The target is the excreted virulence factor EspC (type VII ESX diderm) from Frankia, or possibly one domain of it: MGFPFGLTVPPGPKPPGTPGDCDALAAICEAYAQALGDKVHAAGRVHAVVGSELWTGRSANYINNAVSRWQDVVLPVRDALWDLATLLSRAADELASDQAAWQRRSDAYEDAVRDQNRRGRA

The starting binder is a nanobody, numbered sequentially along its chain: QVQLVETGGGLVQPGGSLRLSCTASGFTSDYRFMTWYRQAPGKQRELVAVIFIGSGRTNYTDSVRGRFTISRDNTKNMVYLQMNSLKPEDTAVYYCNVDPGDSWGQGTQVTVSS

Predicted starting complex, target first:
């Protein structure tokens, strides 16, 4: 610094966003992922019934294969929702950290300005 | 393999309180959040509360916001659900869970009845 009292640097704009909104959306994604998991589990009960001694043959194989194909489509969607919930939680963490760091710089700047004003009275 | 054990349920009168506990074991340190869900007879399991492991931030479904509090104890791998001002519609089996994962414990029954 070229000045005896240092150069006071304004903090810049506050990082935008609301960590709480990201957390709420993450919770929604988690709830939907679990709801899909519950339906995949319920559909699995069809395998237990259709493949049992009560129902066998070509029509049973067709139904079991159709249920399996449906599960193969739904499980990746569930996993994507879990991944999205994780990404949103991480984004919320980073945003909150950035906003806290900005707040510390903002507070330090305001204190420095107050100190300069006190000295300037002399 | 994640093992989840829920305790603390019981029968209470409307307006009463209960504190549920969950111990999670057999999991890695990669979990991002822990949750409480509940399931009433004949209904789908619904999210009640979430706590994010890294930040400690929490979120709640609207019907319990202000009445229920999720918290955890890092030193004991435990998560809690403090339930105050209980209503008959809170009657359900309560389950905890961890993310990522689709394993469920036996749950703990909460019954709110006069």
């Amino acid at each position: 610094m070229g000045f005896p009292f240092g150069l006071t640097v304004p903090p810049g704009p506050k990082p935008p966003g609301t960590p709480g909104d990201c957390d709420a959306l993450a919770a929604i994604c988690e709830a939907y992922a679990q709801a899909l998991g519950d339906k995949v589990h319920a559909a699995g009960r069809v395998h237990a019934v259709v493949g049992s001694e009560l129902w066998t043959g070509r029509s049973a194989n067709y139904i079991n294969n159709a249920v399996s194909r449906w599960q193969d489509v739904v499980l990746p969607v569930r996993d994507a929702l879990w991944d999205l919930a994780t990404l949103l939680s991480r984004a919320a963490d980073e945003l909150a950290s950035d906003q806290a760091a900005w707040q510390r710089r903002s507070d330090a700047y305001e204190d420095a300005v107050r100190d300069q004003n006190r000295r300037g009275r002399a | 393999q994640v093992q989840l054990v829920e305790t603390g349920g019981g029968l209470v009168q409307p307006g009463g309180s209960l504190r549920l506990s969950c111990t999670a074991s057999g999991f890695t340190s990669d979990y991002r959040f822990m949750t409480w869900y509940r399931q009433a007879p004949g209904k789908q399991r619904e999210l009640v509360a979430v706590i994010f492991i890294g930040s400690g931030r929490t979120n709640y479904t609207d019907s319990v916001r202000g009445r229920f509090t999720i918290s955890r104890d890092n030193t004991k791998n435990m998560v809690y659900l403090q339930m105050n001002s209980l209503k008959p519609e809170d009657t359900a089996v309560y389950y905890c869970n961890v993310d990522p994962g689709d394993s469920w414990g036996q749950g703990t029954q909460v019954t709110v009845s006069s």

Every structure and binding effect described here is computed, and none has been measured.

Suppose someone claims that the Asp30Ser+Ser55Gly variant and the starting binder hold the target about equally well. True or false? False: the variant is predicted to bind better, and it becomes the working design. Position 30 in the binder's CDR1 has no steady contact either way, and position 55 in CDR2 only grazes target Asp93. The gains appear elsewhere: binder Arg32 now rests against target Trp82 and forms a salt bridge with Asp83, while binder Val50 meets target Ala27. The loops may have settled differently, but neither edit can be credited alone.

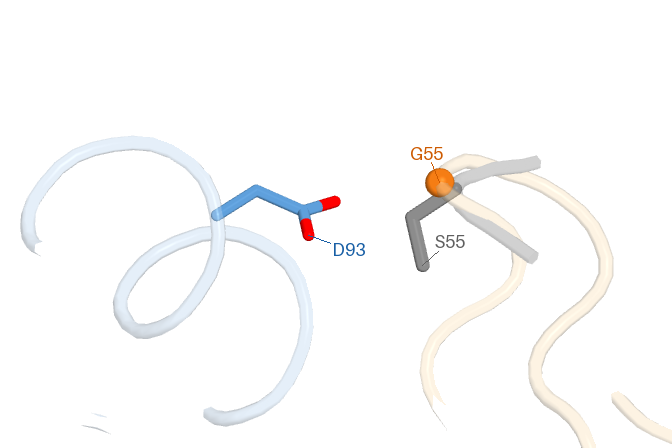
Ser55Gly is shown near target Asp93, with the old side chain gray, the new one orange and target residues blue. Each close-up shows one of several predicted models, with close polar atoms joined by dashes; the description keeps to bonds found in a majority of the models.

If Arg32Gln+Phe52Ile were made, would binding suffer? Yes, severely, according to the prediction. Glutamine lacks the charge that pairs binder Arg32 with target Asp83, and isoleucine replaces the CDR2 ring lying against target Ala26 and Ser89. The variant has no reliable placement on the target, and either edit could be responsible.

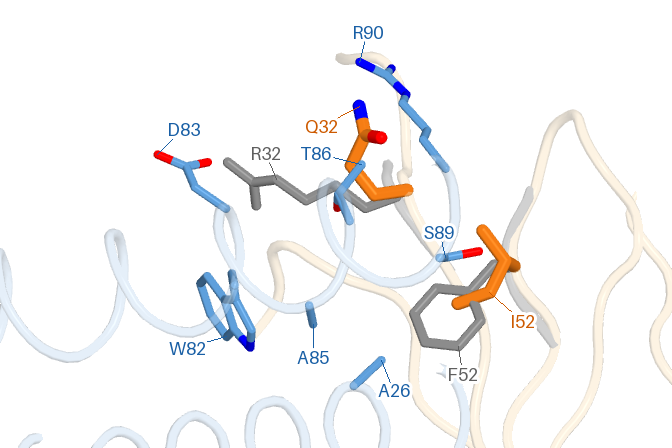
Phe52Ile and Arg32Gln are shown with target Ala26, Trp82, Asp83, Thr86 and Ser89.

Does Asn59Lys weaken or strengthen the association? It weakens the predicted association greatly. Binder Asn59, in CDR2, sits against target Asp23, Ala24 and Ala27. Lysine might seem a good partner for the aspartate, yet no convincing complex emerges. A long, charged side chain may fit poorly against the two small alanines.

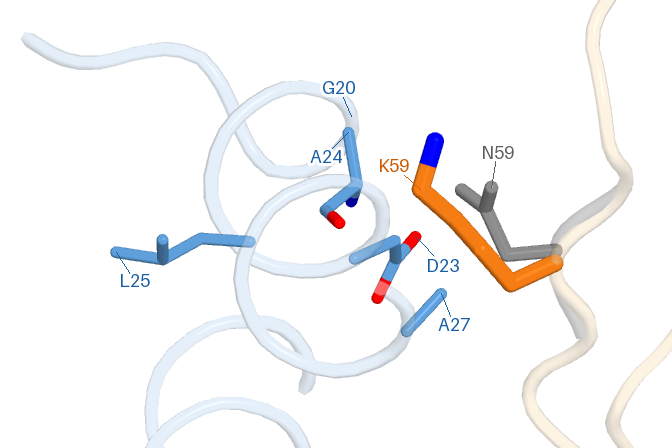
Asn59Lys is shown with target Asp23, Ala24 and Ala27.

Can you tell whether Phe52Met loses or gains affinity relative to the working design? It loses a great deal of predicted affinity, and its pose is uncertain. Methionine is still hydrophobic, but it is flexible and has no flat face. The small side chains of target Ala26 and Ser89 probably leave a shallow surface that a rigid ring covers better.

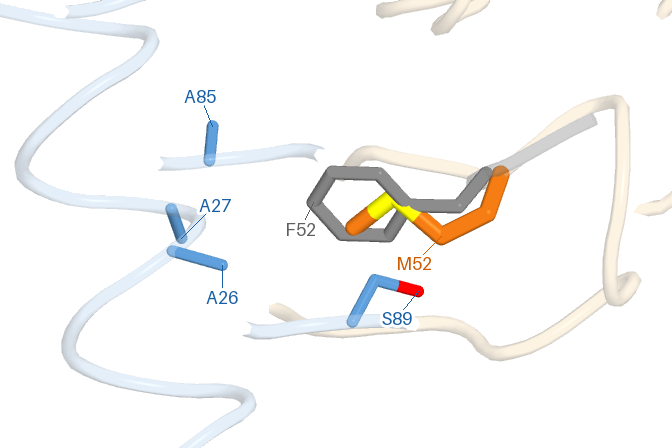
Phe52Met is shown with target Ala26, Ala27, Ala85 and Ser89.

Is the effect of Phe33Pro+Gly55Ser on affinity positive, negative or null? Strongly negative in the prediction, with no dependable pose. Proline removes the CDR1 ring that leans on target Glu30, and it also constrains the backbone. Serine restores the starting residue beside target Asp93, which makes proline the likelier culprit, though the two are not separated here.

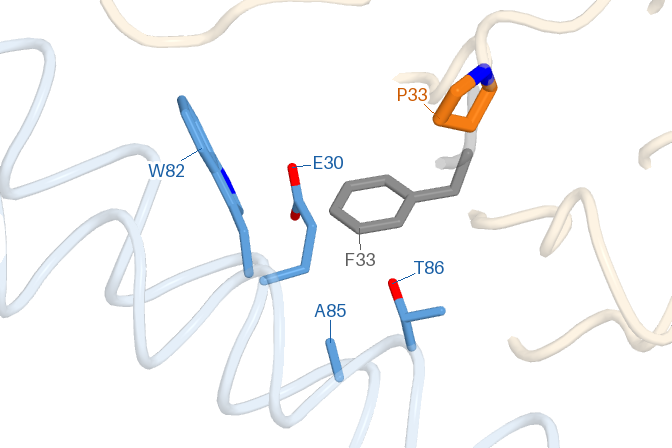
Phe33Pro is shown with target Glu30, Trp82, Ala85 and Thr86.

The Gly55Met+Asp99Tyr variant binds about as well as the working design: true or false? False: it is predicted to bind worse. Binder Asp99, in CDR3, touches and hydrogen-bonds to target Trp82, and Gly55 brushes target Asp93. Both edits add bulk, so crowding is plausible, but the variant's placement is too uncertain to confirm it.

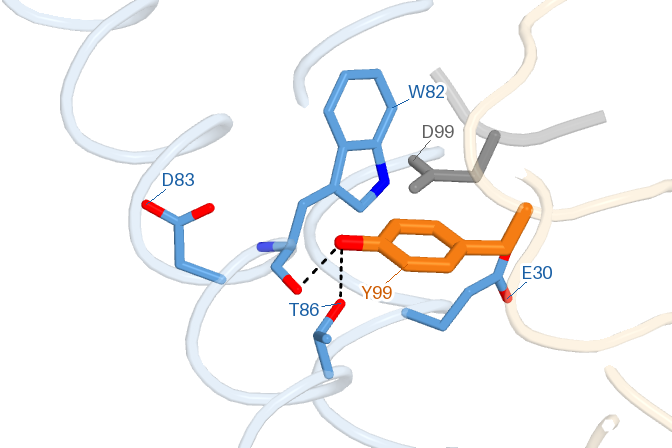
Asp99Tyr is shown with target Glu30, Trp82, Asp83 and Thr86.

Would binding suffer with Phe33Leu? Yes, a large loss is predicted, and no trustworthy pose remains. Leucine keeps the hydrophobic character of binder Phe33 but gives up its breadth and aromatic ring. Hydrophobicity alone is apparently insufficient against target Glu30.

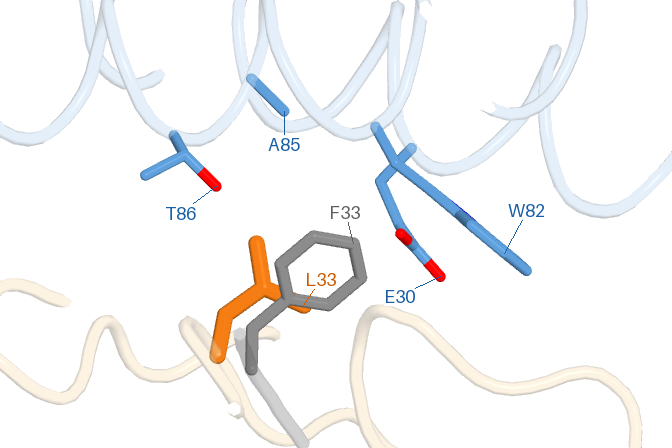
Phe33Leu is shown with target Glu30, Trp82, Ala85 and Thr86.

Does Thr58Gly strengthen or weaken the binder's hold? It sharply weakens the modelled hold, leaving the pose unresolved. Binder Thr58 makes only glancing contact with target Asp23, so contacts do not explain the loss. Glycine may loosen the stretch of CDR2 that positions its neighbors, Arg57 and Asn59.

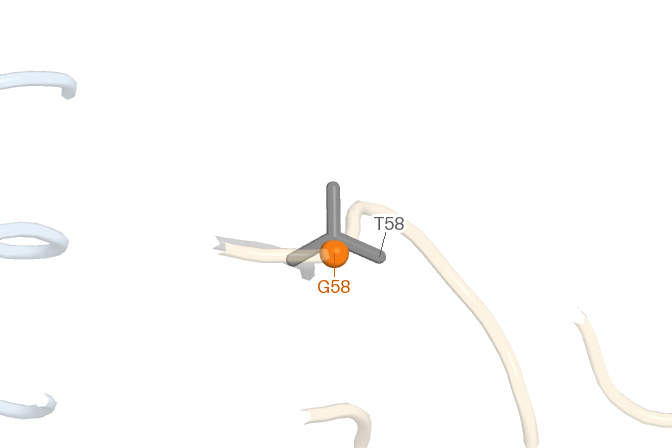
Thr58Gly is shown with no target residue close enough to be drawn.

Would you expect Arg32Pro+Phe33Tyr to gain or lose affinity? It loses heavily in the prediction and finds no convincing position. Proline gives up binder Arg32's salt bridge to target Asp83 and its contacts with Trp82 and Thr86. Tyrosine adds a hydroxyl to the ring beside target Glu30, but with proline next door, this trial cannot judge tyrosine itself.

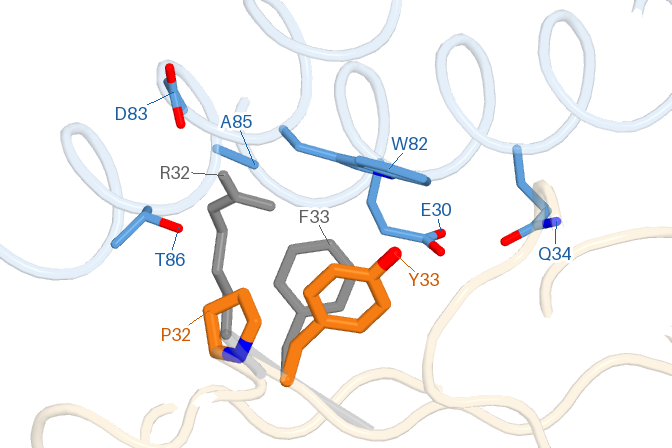
Phe33Tyr and Arg32Pro are shown with target Glu30, Trp82, Asp83 and Thr86.

Is the effect of Arg57Leu positive, negative or null? The computed effect on affinity is strongly negative, and the pose becomes unreliable. Binder Arg57, in CDR2, lies along target Asp23, Ala92 and Asp93 and forms a salt bridge with Asp23. Leucine is shorter and uncharged, probably a poor match for two acidic neighbors.

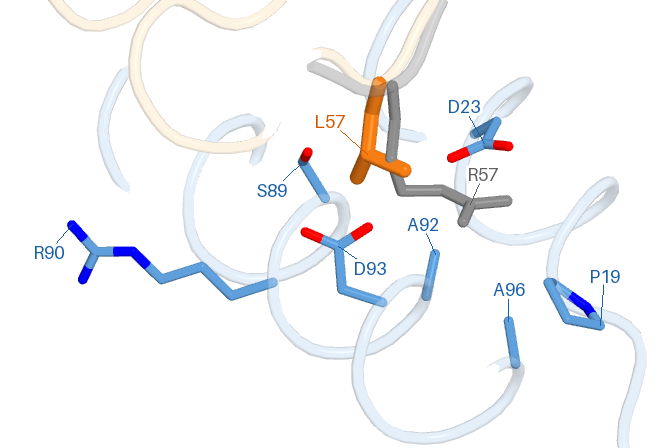
Arg57Leu is shown with target Asp23, Ala92 and Asp93.

Now take the claim that Arg57Leu+Asn97Asp binds about as well as the working design. Does it stand? No: predicted binding is far worse, again without a dependable pose. Binder Asn97, in CDR3, scarcely reaches target Gln34, and making it acidic does not offset the missing arginine. Since Arg57Leu is already so costly alone, little can be learned about Asn97Asp.

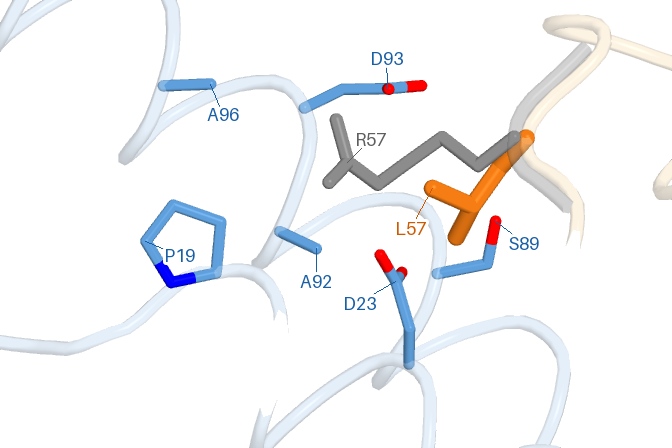
Arg57Leu is shown with target Asp23, Ser89, Ala92 and Asp93.

If Val50Ile were made, would binding suffer? No, it is predicted to improve greatly, and this variant becomes the working design. Valine in the binder's CDR2 touches target Ala27, whereas isoleucine, one carbon larger, also reaches Glu30. It probably fills a small gap while keeping the same branched, hydrophobic character. Binder Arg57 also gains a hydrogen bond to the backbone of target Ser89, although binder Arg32 loses contact with target Trp82, and binder Asn59 with target Asp23.

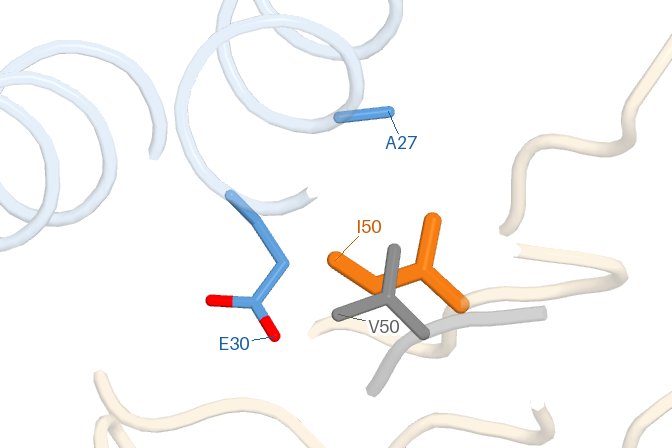
Val50Ile is shown with target Ala27 and Glu30.

Does Ser29Phe weaken or strengthen the association? It weakens it in the prediction. Neither residue at this CDR1 position touches the target steadily, so the effect seems indirect. Binder Phe33 gains contacts with target Thr86 and Ser89, but three interactions disappear: binder Arg45's salt bridge to target Asp38, the backbone hydrogen bond from binder Gly55 to target Asp93, and binder Asn59's contact with target Ala24.

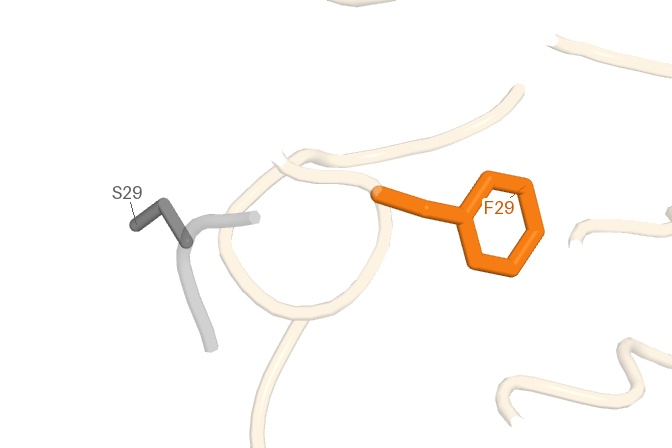
Ser29Phe is shown with no target residue close enough to be drawn.

Could you say whether Ser29Phe+Ile50Val gains or loses affinity? It loses a great deal of predicted affinity and has no reliable pose. The drop is larger than with Ser29Phe alone, which supports the value of binder Ile50 reaching both Ala27 and Glu30 on the target.

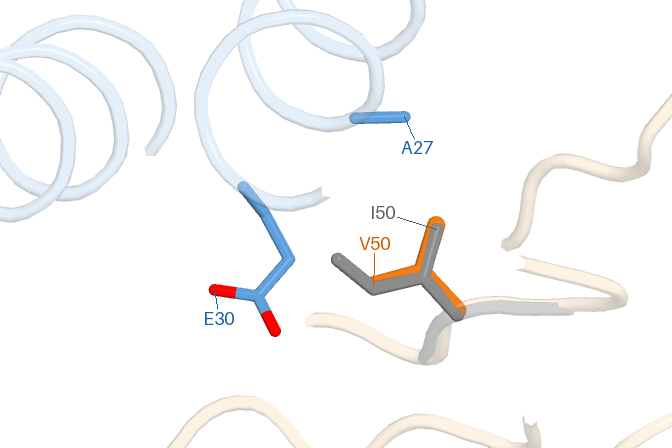
Ile50Val is shown with target Ala27 and Glu30.

Is Thr35Arg positive, negative or neutral for affinity? Strongly negative, as modelled, with the placement left in doubt. Binder Thr35, in CDR1, rests against target Glu30. Arginine offers a complementary charge, but binder Phe33 and Ile50 already press on that glutamate, and there is probably no room for so long a side chain.

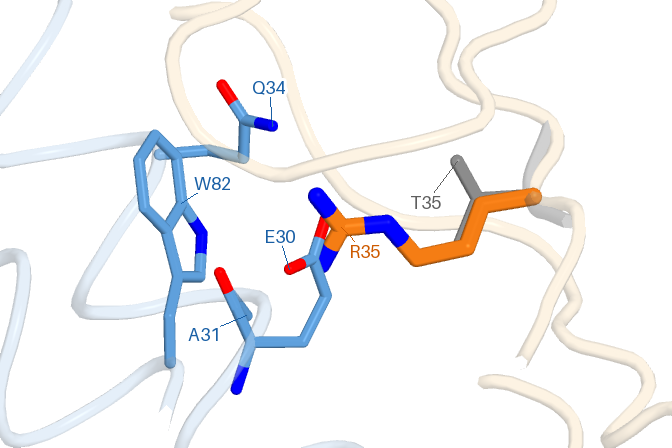
Thr35Arg is shown with target Glu30, Ala31, Gln34 and Trp82.

The Phe33Trp variant and the working design bind about equally: true or false? False: the variant is predicted to bind better, and it becomes the working design. Tryptophan keeps phenylalanine's contacts with target Glu30 and Ala85, extends to Thr86 and adds a hydrogen bond to Glu30. Its broad ring and polar NH appear to suit this partly polar surface, consistent with the poor showing of the smaller leucine.

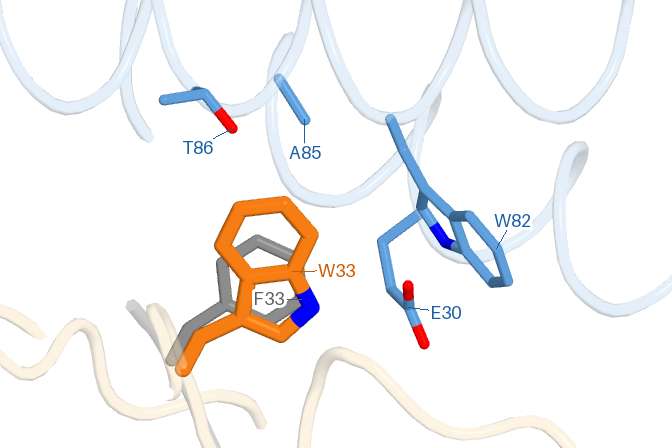
Phe33Trp is shown with target Glu30, Trp82, Ala85 and Thr86.

If Asn59Arg were made, would binding suffer? Yes, the predicted loss is large, and no credible pose is found. Binder Asn59 fits against target Ala24 and Ala27. Arginine fares as lysine did, suggesting again that this spot has little tolerance for a long, positive side chain.

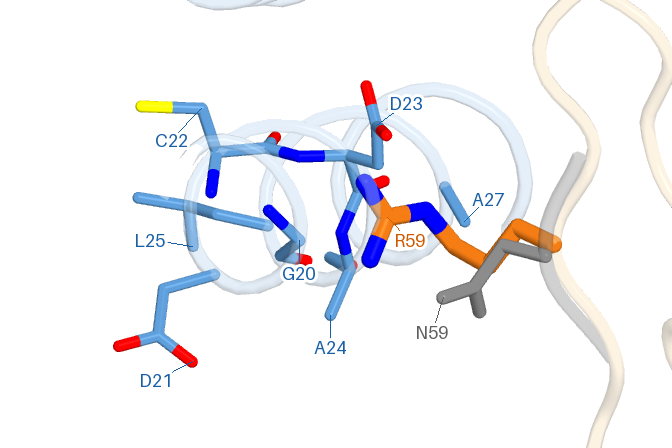
Asn59Arg is shown with target Asp23, Ala24 and Ala27.

The best design overall carries Asp30Ser+Phe33Trp+Val50Ile+Ser55Gly. It has a confidently modelled interface and is predicted to bind far better than the starting nanobody.

Its sequence is: QVQLVETGGGLVQPGGSLRLSCTASGFTSSYRWMTWYRQAPGKQRELVAIIFIGGGRTNYTDSVRGRFTISRDNTKNMVYLQMNSLKPEDTAVYYCNVDPGDSWGQGTQVTVSS

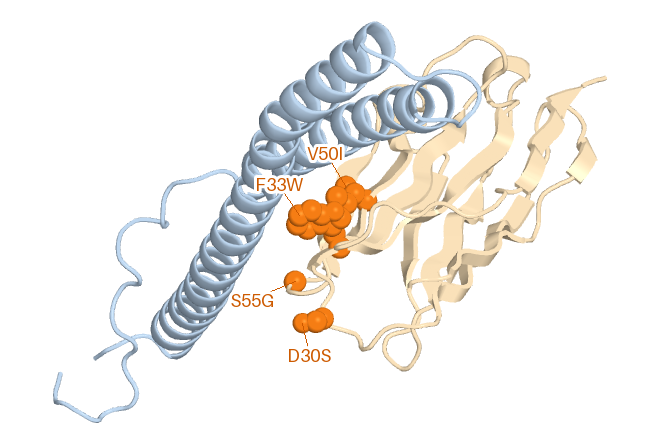
The final complex is shown with the target pale blue, the binder pale orange and side chains that differ from the start as orange spheres.

On this helical face of EspC, the predictions favor a close fit around target Ala27 and Glu30. The binder does best with isoleucine at 50 and a broad aromatic that can donate a hydrogen bond, tryptophan, at 33. Compact side chains at binder positions 35 and 59 appear to suit the space available, and Phe52 supplies a flat ring over target Ala26 and Ser89. Binder Arg57 offers reach and positive charge to target Asp23 and Asp93.

Other binder contacts in the final model are not tested singly. Arg32 hydrogen-bonds to target Thr86, Arg45 pairs with target Asp38, and Asp102 with target Arg78. Binder Tyr37 hydrogen-bonds to target Glu30, Leu47 covers target Ala27 and Ala31, and Gly101 and Trp104 meet target Gln34.

The predictions argue against removing the binder's rings at 33 or 52, putting leucine at 57, or placing long, positive side chains at 35 or 59 just because a target acid is nearby. They also favor keeping binder Ser29 and Thr58, which seem to matter despite having little or no contact with the target.